The target is a cupin domain-containing protein from a Chloroflexota bacterium, possibly a single domain of it: MNEGPRRSSWNDLKTESLLGGTVKRRYVYGKNAMVAQIWLTKGAEVAEHVHEAEQITQVFTGALRLIFRTTGQTHDVRACEVIVIPPNVPHAAVALEDTYESDTFSPRRDDWINGTDAYLRTPKR

The starting design is a 67-residue minibinder: NPEEQREELREVYEAALEQAEEEYKILKKARKDVAGNPEAAEDNKERIERAKRWMQRIKKMLRALAQ

Folding the sequences together gives this model.
Amino acid sequence: MNEGPRRSSWNDLKTESLLGGTVKRRYVYGKNAMVAQIWLTKGAEVAEHVHEAEQITQVFTGALRLIFRTTGQTHDVRACEVIVIPPNVPHAAVALEDTYESDTFSPRRDDWINGTDAYLRTPKR
Amino acid sequence: NPEEQREELREVYEAALEQAEEEYKILKKARKDVAGNPEAAEDNKERIERAKRWMQRIKKMLRALAQ
């Protein structure tokens, strides 16, 4: 099967509702990369997690607090700002406002594709 | 508190390892589903190898944390 260019519209992609409806996402991926659109309601918390993928987060509206336990740092990323999260760096997130943001990953998030991303679905405890 | 922070990171890495192990199992089970398509079979093989390397990296991070 030949894999030529594939065009699609964000409006045609399924939006998943996660963490009790406080986080919504939709995404498109190729072989080596993934781009996601993400909406977080004010106060939404994404539990600390780690992944191999390098992540570039770009905030379009609102503000997202990223928490990096390994360095003890926090970064508030606001509209028109962008952050690069290196591979293998644990991080958590809190939406300071209703937030619309995009995440780009390389490599792609196979856990999202295969539904093994438990930290976004059901808390273990 | 440095010791409490260390325990929290350990829990994060342990959760990541459990997730990666589940992903690996799913990918290995999928091999039979793609066996008839060489391109899909090669893609599945690449993902299995990536999952194995990720599990190895998590174990290394856990060992470093234990020092």

Two binder helices meet a site made mostly of loops. Helix 1 runs from the target's R69 and T70, past E48, H49, V50 and P90, to a polar patch formed by D110, D111, N114 and T116. Helix 2 faces the target's K31, V50 through E52, N88, P107, R108 and D110.

All structures here are computed, and every effect on binding is a prediction from how a model judges the interface, with nothing measured. Each mutation is made in the binder, and each candidate is compared with the parent sequence, the best design up to that point.

Problem: What happens when E23→H in helix 1 is paired with E39→Y in helix 2?

Solution: The candidate is predicted to bind worse. E23 hydrogen-bonds to the target's N114 and T116, and histidine keeps only the bond to N114. Y39 rests against the target's M1, where glutamate sat near E3. Two like-charge pairings disappear, including E23's with the target's D110, so the lost hydrogen bond may matter more, though the mutations cannot be separated.

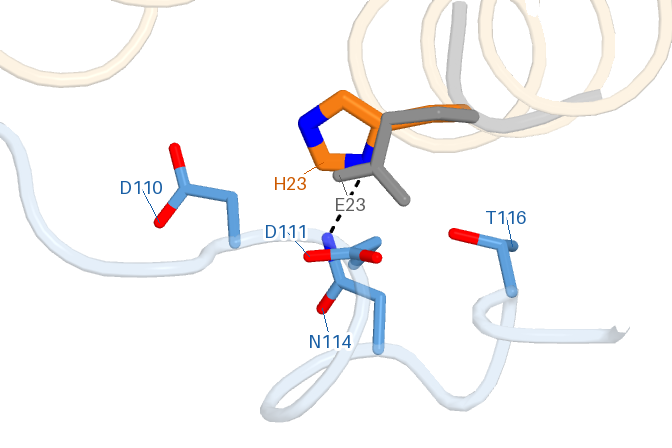
E23→H beside the target's D110, D111, N114 and T116, with the old side chain gray, the new one orange and target residues blue. These views use one predicted model apiece and draw its polar contacts as dashes; the description keeps to bonds found in a majority of the models.

Problem: How does W54→R in helix 2 fare?

Solution: It is predicted to be severely damaging. Tryptophan lies across the target's V50, H51 and E52, and with arginine the model cannot place the binder reliably. A flexible, charged chain probably cannot replace that broad ring, even with a glutamate nearby.

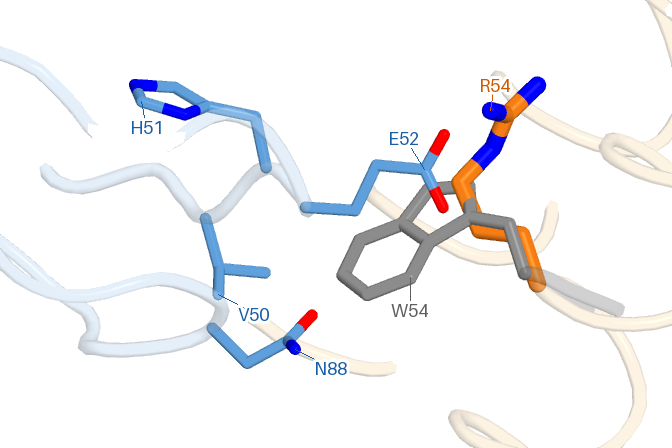
W54→R with the target's V50, H51, E52 and N88.

Problem: What does E23→K do?

Solution: The calculation strongly disfavors it, and no dependable complex emerges. A positive charge near the target's D110 looks attractive, but lysine cannot accept hydrogen bonds as glutamate can. The bonds to N114 and T116 may outweigh simple charge matching.

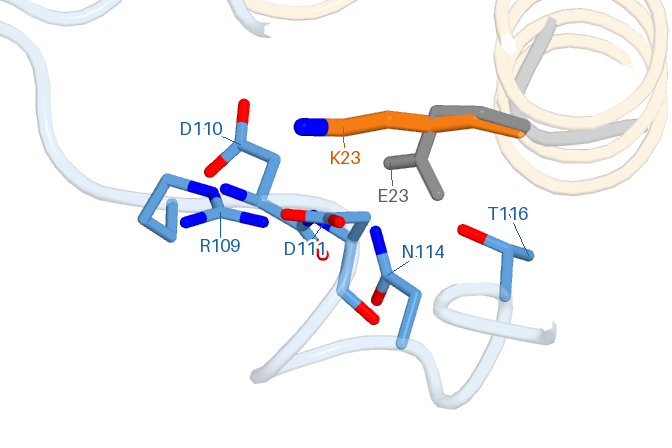
E23→K overlaid on the parent's pose, near the target's R109, D110, D111, N114 and T116.

Problem: And E23→A together with R57→H in helix 2?

Solution: The modelled interface deteriorates sharply. Alanine touches the target's T116 but loses both hydrogen bonds, while H57 only grazes N88, which arginine leaned on. The binder's Q19 also shifts its hydrogen bond from the target's D111 to the backbone of A118. Either mutation could be responsible, though the result fits the earlier changes at position 23.

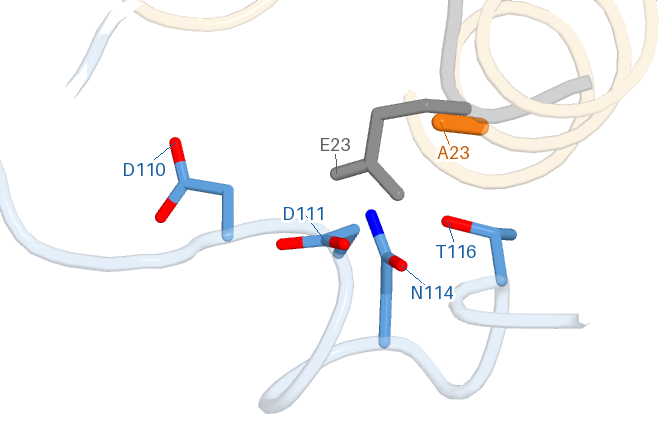
E23→A with the target's D110, D111, N114 and T116.

Problem: What follows from V12→E in helix 1 plus R57→S?

Solution: This is a much poorer predicted binder, with no trustworthy placement on the target. V12 nestles against the target's E48, H49 and V50, so glutamate would crowd a charge into a close contact beside another acid. That is a plausible cause, but shortening R57, which touches the target's N88, could contribute.

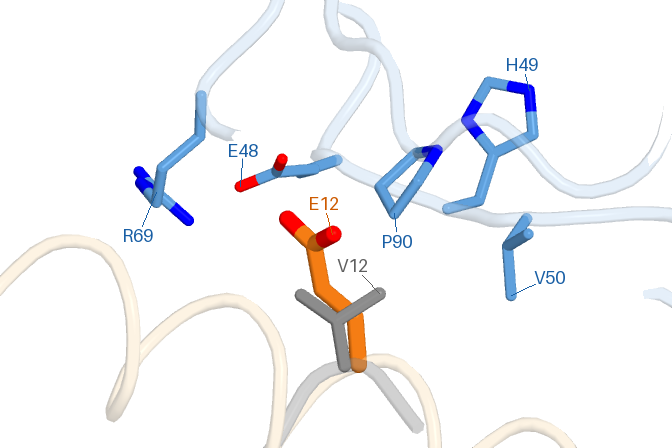
V12→E overlaid on the parent's pose, among the target's E48, H49, V50, R69 and P90.

Problem: What about E18→A in helix 1 with W54→N?

Solution: The pair is disfavored by the calculation. Position 18 has no consistent contact with the target in either form. N54 merely brushes the target's E52 and N88, giving up tryptophan's coverage of V50 and H51, which makes it the likelier culprit.

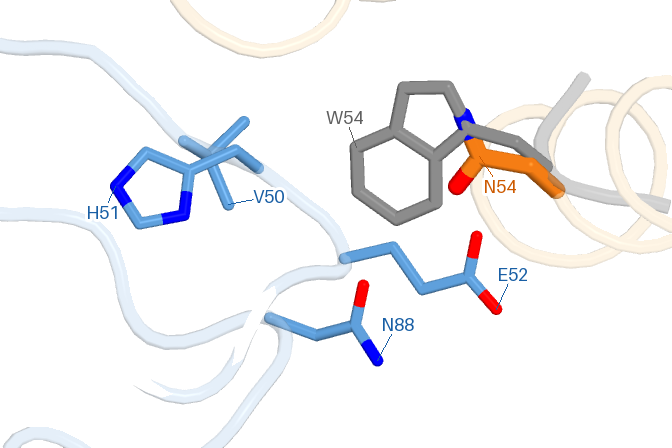
W54→N with the target's V50, H51, E52 and N88.

Problem: How does the design respond to L27→Y in helix 1?

Solution: It is predicted to bind better. Leucine hardly reaches the target's N114, whereas tyrosine lies against D110 and hydrogen-bonds to both D110 and N114. Its length and hydroxyl seem well suited to this polar patch. Although the binder's R50 and R57 lose some packing, this candidate becomes the parent sequence.

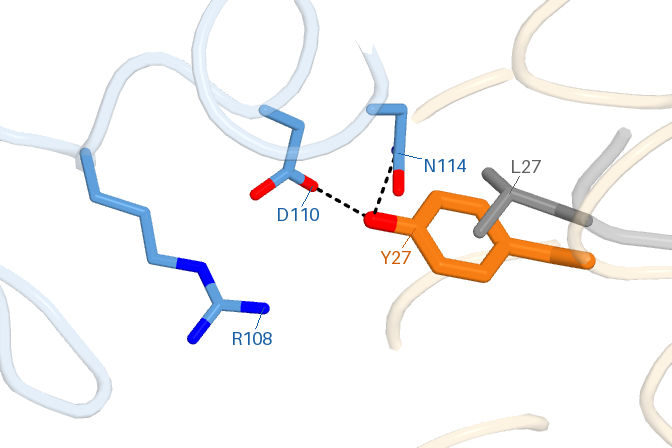
L27→Y with the target's R108, D110 and N114.

Problem: What comes of Q19→R in helix 1 and E46→D in helix 2?

Solution: Predicted binding weakens. Q19 hydrogen-bonds to the target's D111 and touches T116. Arginine makes a salt bridge with D111 and also reaches Y119 and the backbone of V50. Meanwhile, D46 loses glutamate's salt bridge to the target's K31. The new contacts do not yield a net gain, and arginine's own effect is unclear.

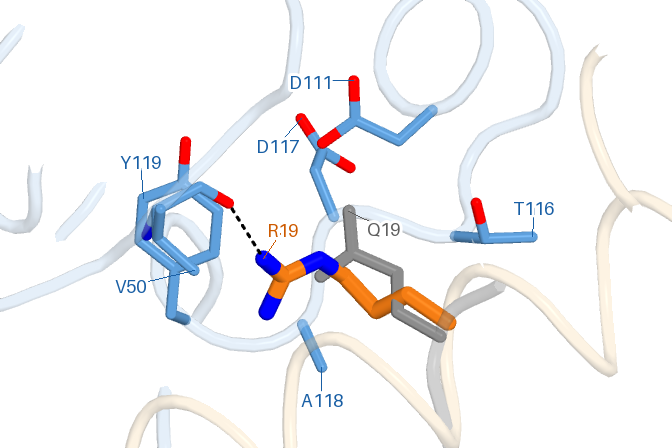
Q19→R with the target's V50, D111 and T116 through Y119.

Problem: What is the effect of E46→W?

Solution: The mutation is predicted to be damaging. The salt bridge to the target's K31 gives way to glancing contacts with K31, R108 and D110. Among these charged residues, a large neutral ring appears to be a poor trade for an ion pair.

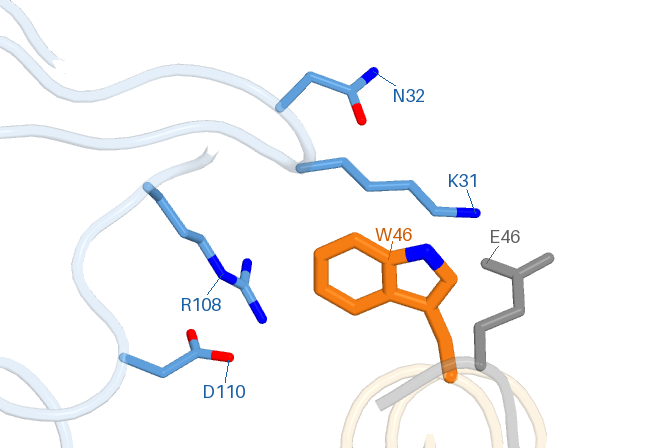
E46→W with the target's K31, N32, R108 and D110.

Problem: Where does R50→E in helix 2 lead?

Solution: The candidate is predicted to bind far worse, and its position on the target becomes uncertain. R50 only skims the target's N32, E52 and P107, so its direct contacts hardly explain such a drop. Repulsion between the new glutamate and the target's E52 or D110 is one possibility.

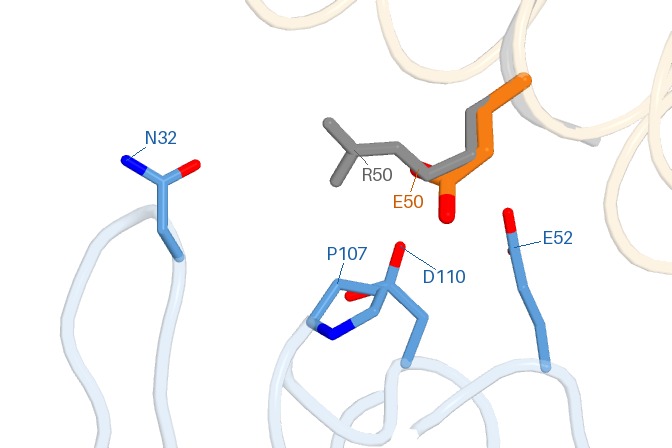
R50→E overlaid on the parent's pose, near the target's N32, E52, P107 and D110.

Problem: How does Q19→H compare with the parent sequence?

Solution: It is heavily disfavored by the calculation. Histidine exchanges the hydrogen bond to the target's D111 for one to the backbone of T116, and both it and the binder's E23 stop packing against T116. A rigid ring may fit awkwardly here, though these modest shifts do not fully account for the size of the loss.

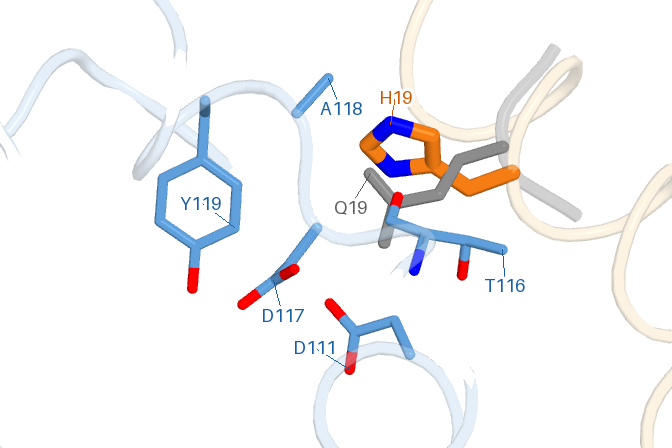
Q19→H with the target's D111 and T116 through Y119.

Problem: What does E46→D do on its own?

Solution: The modelled interface deteriorates. Aspartate keeps the charge but is one carbon shorter, apparently too short to bridge to the target's K31. The binder's E23 also loses its hydrogen bond to N114. This mutation could therefore explain the earlier decline when it accompanied Q19→R.

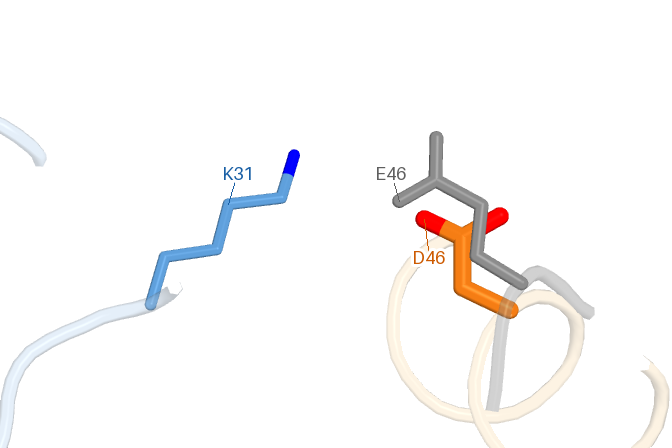
E46→D with the target's K31.

Problem: What if V12→T is combined with Q19→F?

Solution: The result is a far poorer predicted binder that the model cannot dock with confidence. Threonine adds a hydroxyl where valine meets the target's E48, H49 and V50, and phenylalanine cannot make glutamine's hydrogen bond to D111. Either change, or both, could be to blame.

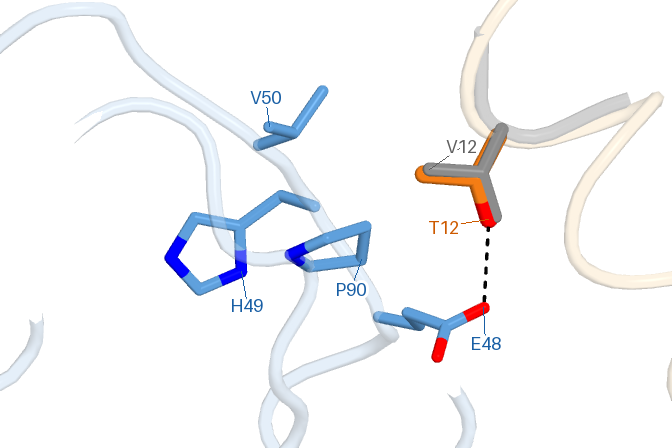
V12→T with the target's E48, H49, V50 and P90.

Problem: How do Q5→R and Q19→S, both in helix 1, work out?

Solution: Together they are predicted to be advantageous. Q5 simply rests on the target's R69. Arginine keeps that contact, despite the like charge, and adds a salt bridge to E48 and a hydrogen bond to T70. S19 gives up D111 but hydrogen-bonds to both the backbone and side chain of T116, perhaps fitting where a ring does not. Neither mutation can be credited alone, and both join Y27 in the parent sequence.

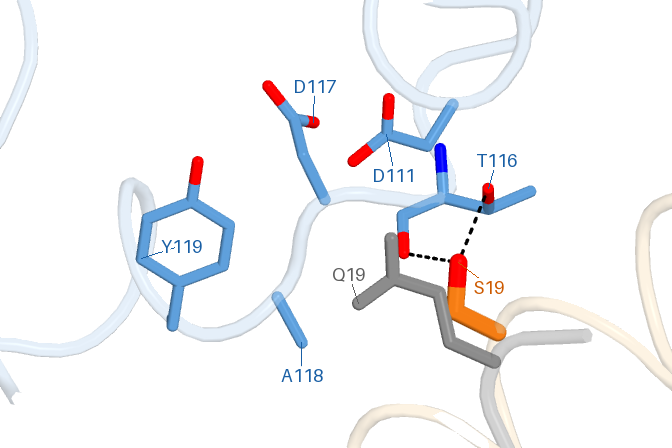
Q19→S with the target's D111 and T116 through Y119.

Problem: What happens with Y27→N?

Solution: The candidate is predicted to bind worse. Asparagine still hydrogen-bonds to the target's N114 but loses both the bond and the packing with D110, and several other contacts rearrange. Since leucine also misses D110, tyrosine's advantage probably lies in reaching it.

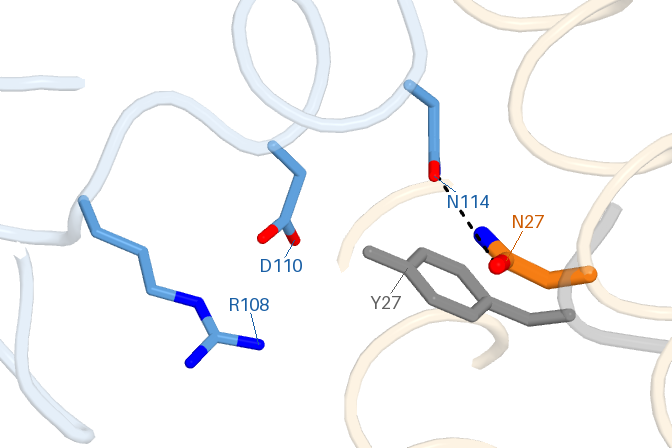
Y27→N with the target's R108, D110 and N114.

Problem: What about E8→D in helix 1 with R47→K in helix 2?

Solution: The calculation disfavors the combination. D8 preserves the salt bridge to the target's R69. K47, however, loses arginine's salt bridge to D110, its hydrogen bond to the K31 backbone and its packing on R108, while staying near R108's positive charge. The binder's R50 picks up D110, but losing R47's many-pronged guanidinium group remains the likelier cause.

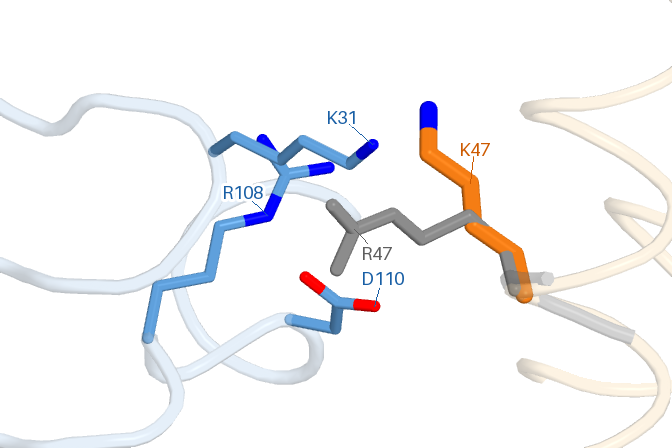
R47→K with the target's K31, R108 and D110.

The best design carries Q5→R, Q19→S and L27→Y. It has a confidently modelled interface and is predicted to bind far better than the start: NPEERREELREVYEAALESAEEEYKIYKKARKDVAGNPEAAEDNKERIERAKRWMQRIKKMLRALAQ

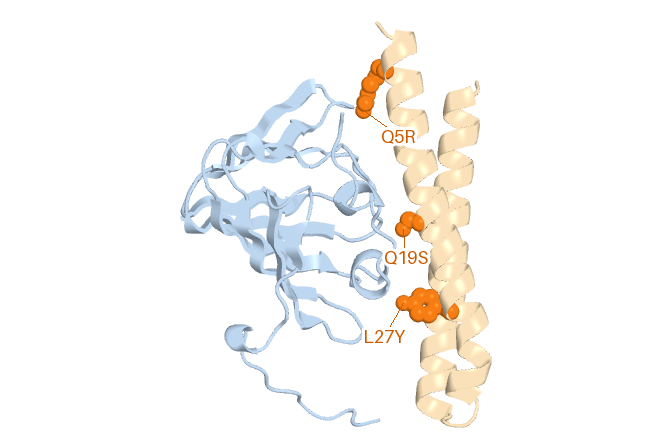
The whole final complex, with the target pale blue, the binder pale orange and side chains that differ from the start as orange spheres.

The predictions favor a binder that covers the target's loop around V50 with a broad aromatic ring at position 54 and, more tentatively, a small nonpolar side chain at 12. Around the target's D110, N114 and T116, they favor hydrogen bonding from glutamate at 23 and tyrosine at 27. Serine at 19 and arginine at 5, which reaches the target's E48 and T70, are favored as a pair. On helix 2, the preferred side chains are long and charged: glutamate at 46 for the target's K31, arginine at 50, and probably arginine at 47 for D110.

The calculations argue against reversing the charge at 23 or 50, placing a ring at 19 or 46, and replacing W54 with a polar side chain. They also caution against shortening a side chain that just reaches its partner, even when its charge stays the same.